How can a small protein loop surface grip a site where charged side chains crowd around exposed backbone and a few greasy patches? Burying polar groups costs them their water, so a binder must offer partners in return. Here the target is a RelE/ParE family toxin of a type II toxin-antitoxin system from the Terrabacteria group, and the binder is a nanobody.

Target: MLLTYRVENANRRVEKQILRLPRQVRNRVARAILELETNPRPHRCKKLVDDIYRVRVGRYRVIYKIFDSEKLVLIGKVARRSEDTYSDIKELF

Starting nanobody: EVQLVESGGGVVQPGGSLRLSCVASRIIVRLNNMAWYRQTPGNQRDWLATISFRDRTNYADSVKGRFTVSRDNAKNTVYLQMNSLRPEDTALYYCRDLNYEYWGQGTLVTVSS

Predicted complex (target, then binder):
Amino acid sequence: MLLTYRVENANRRVEKQILRLPRQVRNRVARAILELETNPRPHRCKKLVDDIYRVRVGRYRVIYKIFDSEKLVLIGKVARRSEDTYSDIKELF
Amino acid sequence: EVQLVESGGGVVQPGGSLRLSCVASRIIVRLNNMAWYRQTPGNQRDWLATISFRDRTNYADSVKGRFTVSRDNAKNTVYLQMNSLRPEDTALYYCRDLNYEYWGQGTLVTVSS
């Protein structure tokens, strides 16, 4: 039986962050997000706090929260590495 | 501050139906990812259903086909329609705001002859 997570953006703000990415970056970010469906903790992920993780896609970071029992991943932020100061990580969601 | 209030629980016979409500204050339900859980004494809360802010739904295998989650944005309310109820559905039912990690106090559902 394959374990598959549903991946959702936490809100409309995240949708806008993704749509504003340059096209080639957006495609790579979309692929990285899709891969979370079958592997929510890929080798290169980093646990930030509680159930909140990040993966890097080039100069960008995807910050997400894992709900294992619910088989759900919420995408909380997509931003350039230099713009992400870790303030208010828990408020992203 | 966020408040979630569940209601609609009660006693029902096997095969019966109930609709649970979760009324939210201080949040806009249509903008949040919401979920339903249930808990029996001595056990952890079991996830039942999720409704995304885009109205996409997902269900635990144990309730798929019998339970339906929905929402009414005008009333800031999330619903759980429960059909074909079984004695094992007896539990305290909770709604949860997944974005803010907030829980209601629960509403009791008892399914018995």
């Amino acid at each position: 039986m394959l374990l598959t997570y549903r991946v959702e953006n936490a809100n409309r703000r995240v949708e806008k962050q993704i749509l504003r990415l340059p096209r080639q970056v957006r495609n790579r970010v979309a692929r990285a997000i899709l891969e979370l469906e079958t592997n929510p903790r890929p080798h290169r992920c980093k646990k930030l706090v509680d159930d909140i993780y990040r993966v890097r896609v080039g100069r960008y970071r995807v910050i997400y929260k894992i709900f294992d029992s619910e088989k759900l991943v919420l995408i909380g932020k997509v931003a350039r590495r230099s713009e992400d100061t870790y303030s208010d990580i828990k408020e992203l969601f | 501050e966020v408040q979630l209030v569940e209601s609609g629980g009660g006693v029902v016979q096997p095969g019966g139906s109930l609709r649970l409500s979760c009324v939210a204050s201080r949040i806009i339900v249509r903008l949040n990812n919401m979920a339903w859980y249930r808990q029996t004494p001595g056990n952890q809360r079991d996830w039942l259903a999720t409704i995304s802010f885009r109205d996409r739904t997902n269900y635990a295998d144990s309730v798929k086909g019998r339970f339906t989650v929905s929402r009414d944005n005008a009333k800031n309310t999330v619903y759980l329609q429960m059909n074909s109820l079984r004695p094992e559905d007896t539990a305290l039912y909770y709604c949860r705001d997944l974005n803010y990690e907030y829980w209601g106090q629960g509403t009791l559902v008892t399914v018995s002859s």

Every structure and binding effect described here is computed, not measured. Numbering is sequential along each chain rather than by an antibody scheme, and residues belong to the nanobody unless marked as the target's. Each design mutates the template, the best design so far, and is compared with it.

## Design 1

Q: Arg30 has no steady target contact, while Asn33 hydrogen-bonds to target Ala10's backbone and touches target Leu74. Which way does predicted affinity move with the CDR1 mutations Arg30→Gly and Asn33→Phe?

A: Upward, and this becomes the template. Phe33 gives up the hydrogen bond but lies against target Glu8, Ala10 and Leu74, while Gly30 makes no contact. Elsewhere, the backbones of Leu98 and Asn99 bond to target Lys65, and Ser52 and Thr57 lose contacts. Broader packing may help, but neither mutation is isolated.

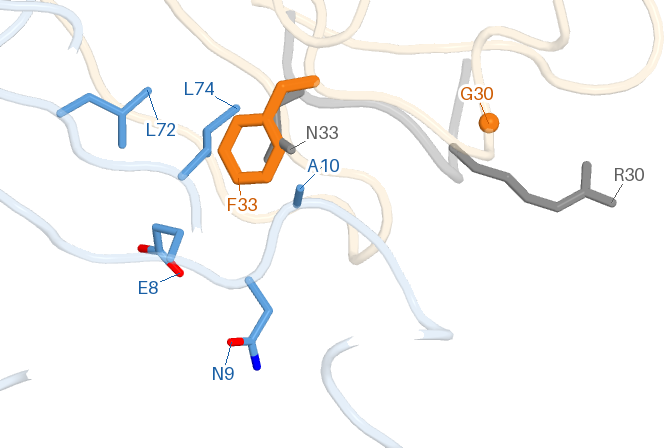
Asn33→Phe and Arg30→Gly, with old side chains gray, new ones orange and target residues, including Glu8, Ala10 and Leu74, blue. Only one of the repeated predictions is pictured each time, with dashes for its possible hydrogen bonds; only those that persist from model to model count as bonds in the text.

## Design 2

Q: Asn99 in CDR3 hydrogen-bonds to target Ala10 and Lys65 and rests on target Phe93. What is the predicted net effect of Asn99→Gly?

A: A large loss, with no reliable pose. Glycine probably removes an anchoring side chain and loosens the loop.

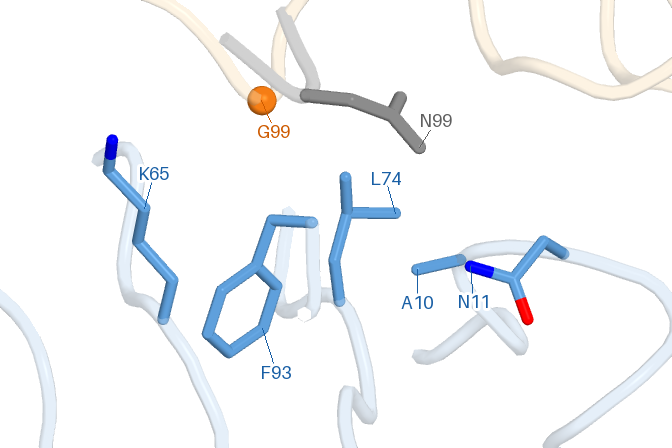
Asn99→Gly near target Ala10, Lys65 and Phe93.

## Design 3

Q: Phe53 in CDR2 covers target Ala10, Asn11 and Arg12. Arg96 in CDR3 lies on target Phe67 and salt-bridges target Glu70. Does Phe53→Thr with Arg96→Glu retain less predicted affinity?

A: Yes, far less, and the placement is uncertain. Threonine offers less surface and glutamate would repel target Glu70, so either could be responsible.

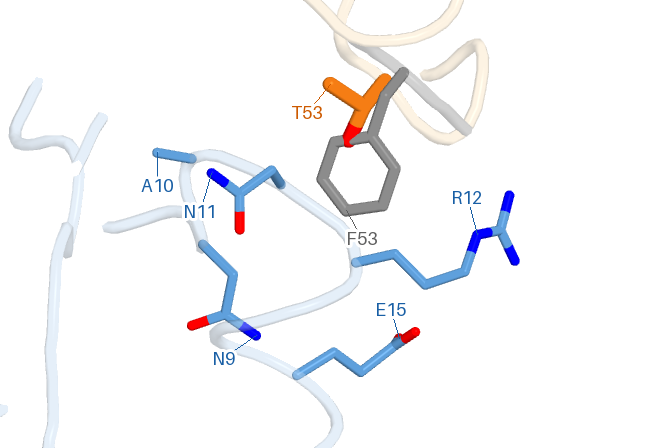
Phe53→Thr, overlaid on the template's pose, beside target Ala10, Asn11 and Arg12.

## Design 4

Q: Phe33 sits against target Glu8, Ala10 and Leu74. With Phe33→His, is the nanobody predicted to hold on any differently?

A: Yes, better, making this the template. His33 keeps that packing and adds a hydrogen bond to target Asn9's backbone. A polar ring seems to suit this partly greasy spot.

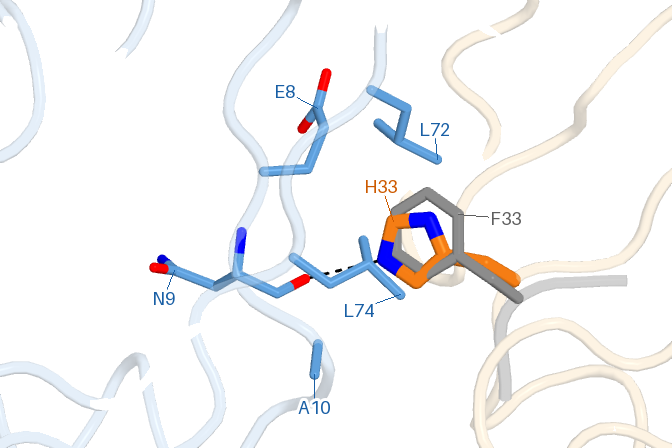
Phe33→His among target Glu8, Asn9, Ala10 and Leu74.

## Design 5

Q: Tyr100 in CDR3 only grazes target Phe93. Where does Tyr100→Lys send predicted affinity?

A: Upward, and the template takes it on. Lys100 brushes target Glu91 and Phe93. Attraction to the glutamate may contribute, though no salt bridge appears.

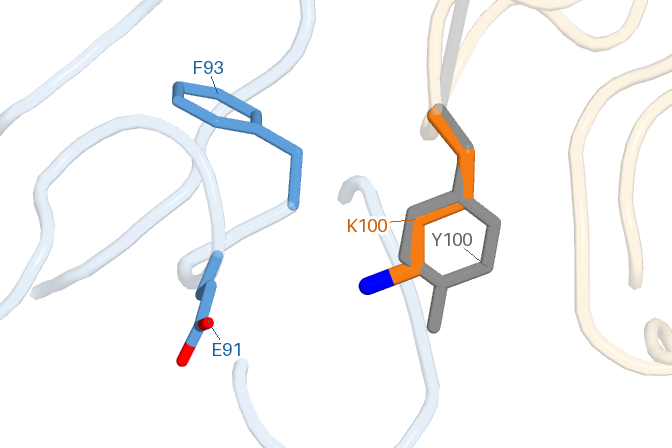
Tyr100→Lys near target Glu91 and Phe93.

## Design 6

Q: Leu98 in CDR3 rests on target Phe67, and its backbone bonds to target Lys65. What is the computed net effect of Leu98→Trp?

A: A heavy loss, and no trustworthy pose emerges. Tryptophan is probably too bulky for leucine's space.

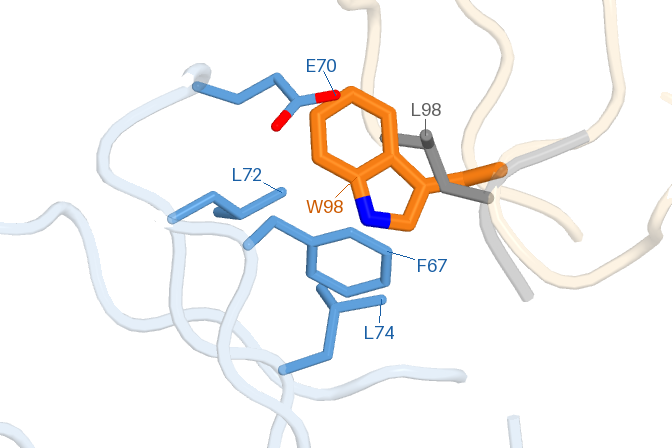
Leu98→Trp near target Phe67, Glu70, Leu72 and Leu74.

## Design 7

Q: Neither Ile28 nor Asn32 in CDR1 steadily touches the target. Does Ile28→Asp with Asn32→Arg retain less predicted affinity?

A: No, it holds more and becomes the template. Neither new residue makes steady contact, so the effect may be indirect. His33 gains a bond to target Ala10's backbone, Arg56 packs against target Glu8, and Thr57 regains its backbone bond to target Arg6. The bonds from Leu98 and Asn99 to target Lys65 disappear.

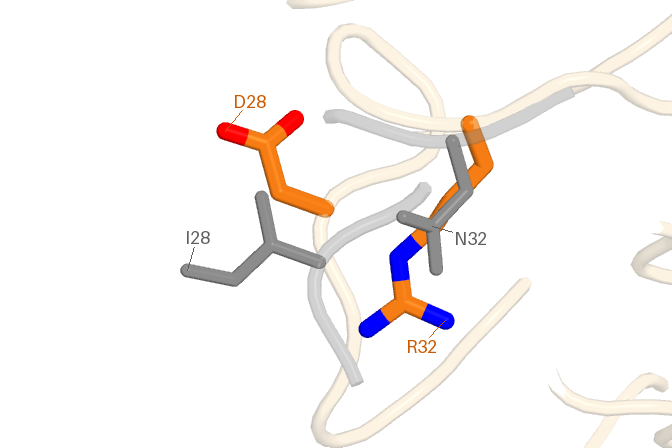
Asn32→Arg and Ile28→Asp, with no target residue close enough to draw.

## Design 8

Q: Ser52 in CDR2 skims target Glu8, and Glu101 in CDR3 salt-bridges target Lys65. Do Ser52→His and Glu101→Ile change the predicted hold?

A: Yes, it weakens greatly. His52 presses on target Glu8 and Leu72, but Ile101 makes no steady contact. Although Leu98 and Asn99 gain contacts, His33 loses target Glu8 and Asn9, and Thr57 loses target Arg6. Crowding by His52 and the missing salt bridge may both matter.

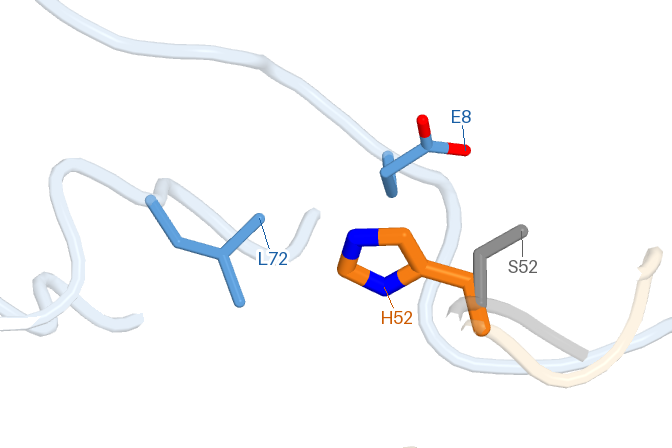
Ser52→His beside target Glu8 and Leu72.

## Design 9

Q: Asp28 is clear of the target, while Asn58 in CDR2 leans on target Arg6. Which way does predicted affinity move with Asp28→Pro and Asn58→Ser?

A: It stays about level, and the template stands. Pro28 also makes no contact, and Ser58 only skims the arginine, suggesting that this packing contributes little.

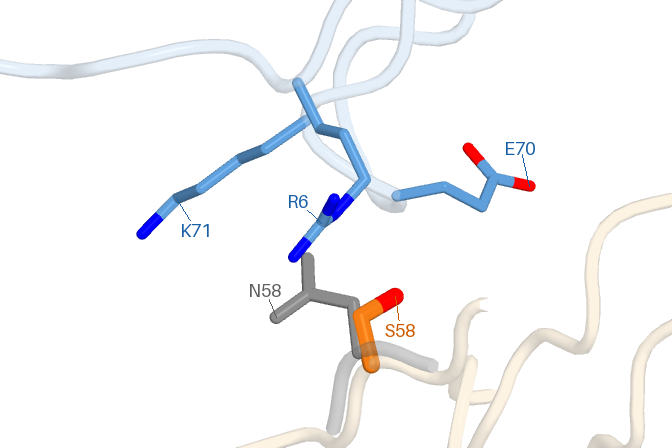
Asn58→Ser near target Arg6, Glu70 and Lys71.

## Design 10

Q: Phe53 spans target Ala10, Asn11, Arg12 and Glu15, while Lys100 brushes target Lys90, Glu91 and Phe93. What is the predicted net effect of Phe53→Ser with Lys100→Ser?

A: A large loss. Ser53 merely grazes target Asn9, Ser100 has no steady contact, and His33 loses its bond to target Ala10. Removing the ring is a likely cause, though the lysine may matter too.

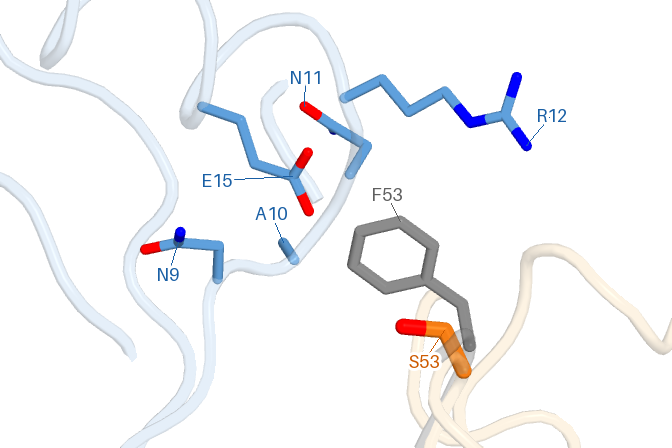
Phe53→Ser beside target Asn9 through Arg12 and Glu15.

## Design 11

Q: Arg96 engages target Phe67 and Glu70, while Asn99 bonds to target Ala10's backbone and touches target Phe93. Does Arg96→Lys with Asn99→Lys retain less predicted affinity?

A: Yes, less. Lys96 has no steady contact, Lys99 keeps only target Phe93, and Glu101 loses its salt bridge. Positive charge alone apparently cannot replace arginine's flat head or asparagine's amide.

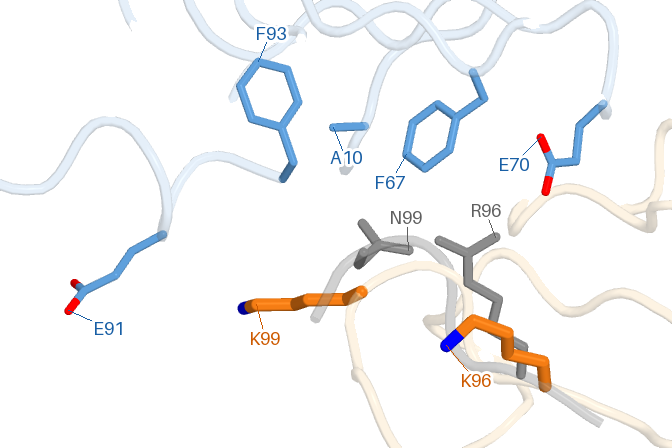
Asn99→Lys and Arg96→Lys near target Ala10, Phe67, Glu70 and Phe93.

## Design 12

Q: Asn58 lies against target Arg6, and Glu101 pairs with target Lys65. With Asn58→Asp and Glu101→Leu, does the modelled grip differ?

A: Yes, it weakens. Asp58 still touches the arginine without forming a salt bridge, and Leu101 lies on target Lys65 and Phe67. Greasy contact seems a poor substitute for the charge pair, though Asp58 may share responsibility.

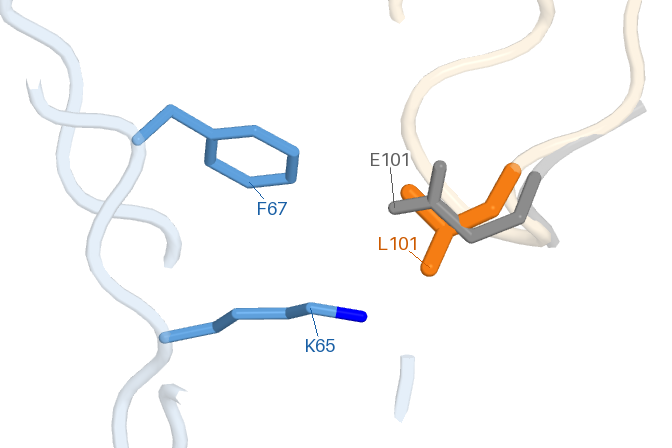
Glu101→Leu beside target Lys65 and Phe67.

## Design 13

Q: Arg54 in CDR2 salt-bridges target Glu15 and sits near the like-charged target Arg12. Where does Arg54→Lys move predicted affinity?

A: Essentially nowhere, so the template is unchanged. Lysine reproduces both interactions, suggesting that either positive side chain serves.

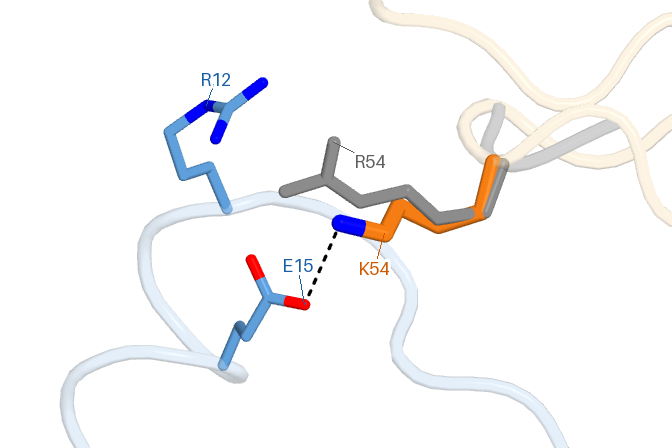
Arg54→Lys near target Arg12 and Glu15.

## Design 14

Q: Asn58 rests on target Arg6. What is the computed net effect of Asn58→Ser alone?

A: Little or none, and the template keeps asparagine. Serine's contact is faint, which again suggests that this packing is dispensable.

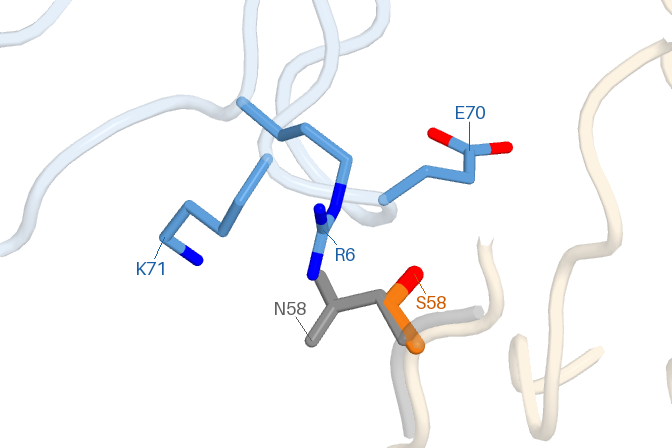
Asn58→Ser with target Arg6, Glu70 and Lys71.

## Design 15

Q: Asn58 touches target Arg6, and Arg96 engages target Phe67 and Glu70. Does Asn58→Gln with Arg96→Tyr retain less predicted affinity?

A: Yes, less. Gln58 keeps its contact, whereas Tyr96 holds neither partner. The lost salt bridge and packing are the likelier cause.

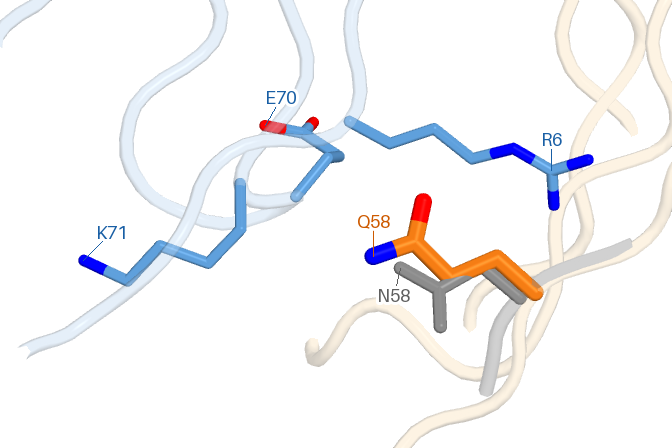
Asn58→Gln near target Arg6, Glu70 and Lys71.

## Design 16

Q: Asn58 meets target Arg6, and Leu98 meets target Phe67. Do Asn58→Thr and Leu98→Trp alter the predicted hold?

A: Yes, it drops sharply, leaving no dependable pose. Tryptophan alone did the same on an earlier template, so its bulk is the main suspect.

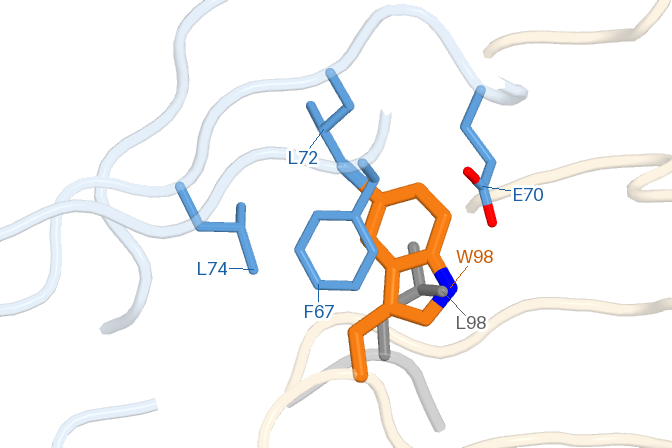
Leu98→Trp beside target Phe67, Glu70, Leu72 and Leu74.

## Design 17

Q: Lys100 lightly touches target Lys90, Glu91 and Phe93. Which way does predicted affinity move with Lys100→Phe?

A: Steeply downward. Phe100 finds no steady contact. Leu98 gains target Glu70, but His33 loses target Glu8, Asn99 its bond to target Ala10, and Glu101 its salt bridge. The ring may shift the pose, and since tyrosine also trails lysine, charge may be useful here.

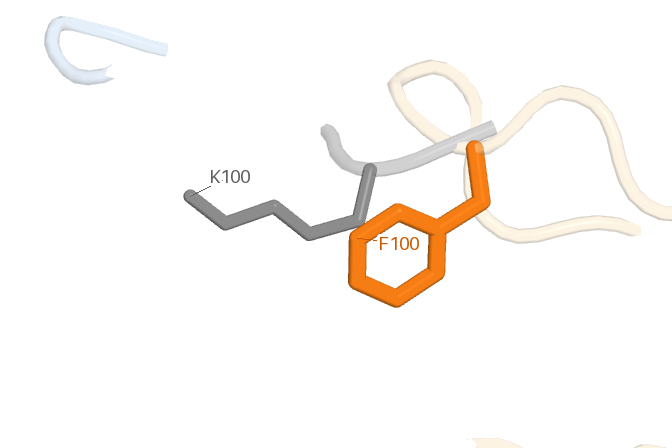
Lys100→Phe, with the template overlaid on the new pose and no target residue close enough to draw.

## What the target wants

Design 7 is the best overall, carrying Ile28→Asp, Arg30→Gly, Asn32→Arg, Asn33→His and Tyr100→Lys. Its predicted binding is far better than the starting nanobody's, and its modelled interface is confident.

Final nanobody: EVQLVESGGGVVQPGGSLRLSCVASRIDVGLRHMAWYRQTPGNQRDWLATISFRDRTNYADSVKGRFTVSRDNAKNTVYLQMNSLRPEDTALYYCRDLNKEYWGQGTLVTVSS

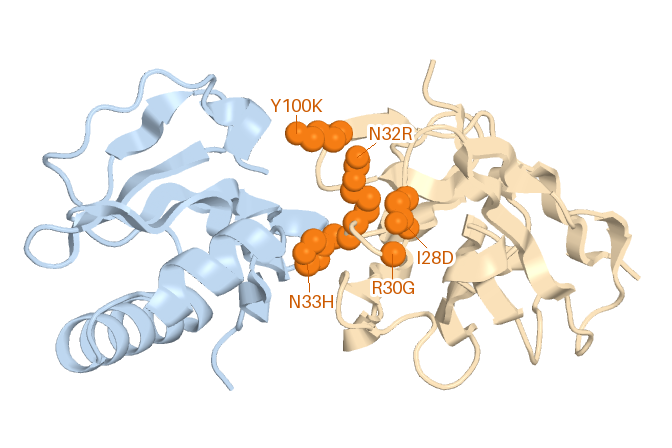
The final complex, with the target pale blue, the nanobody pale orange and side chains that differ from the start as orange spheres.

The predictions favor polar partners for the target's exposed backbone: His33 at target Asn9 and Ala10, and Asn99 at target Ala10. They also favor a broad ring at 53 over target Ala10 through Arg12, and leucine at 98 against target Phe67.

Around these sit complementary charges: Arg96 for target Glu70, Glu101 for target Lys65, arginine or lysine at 54 for target Glu15, and lysine at 100 near target Glu91. The evidence for Phe53, Arg96 and Glu101 comes only from paired mutations. Arg56 at target Glu8, Thr57 at target Arg6, and framework Tyr37 and Trp47 at target Glu70 complete the interface but are never varied.

Positions 28 and 58 tolerate some change. The predictions disfavor tryptophan at 98, glycine at 99 and phenylalanine at 100 and, less certainly, histidine at 52, small side chains at 53, replacing Arg96 and greasy side chains at 101.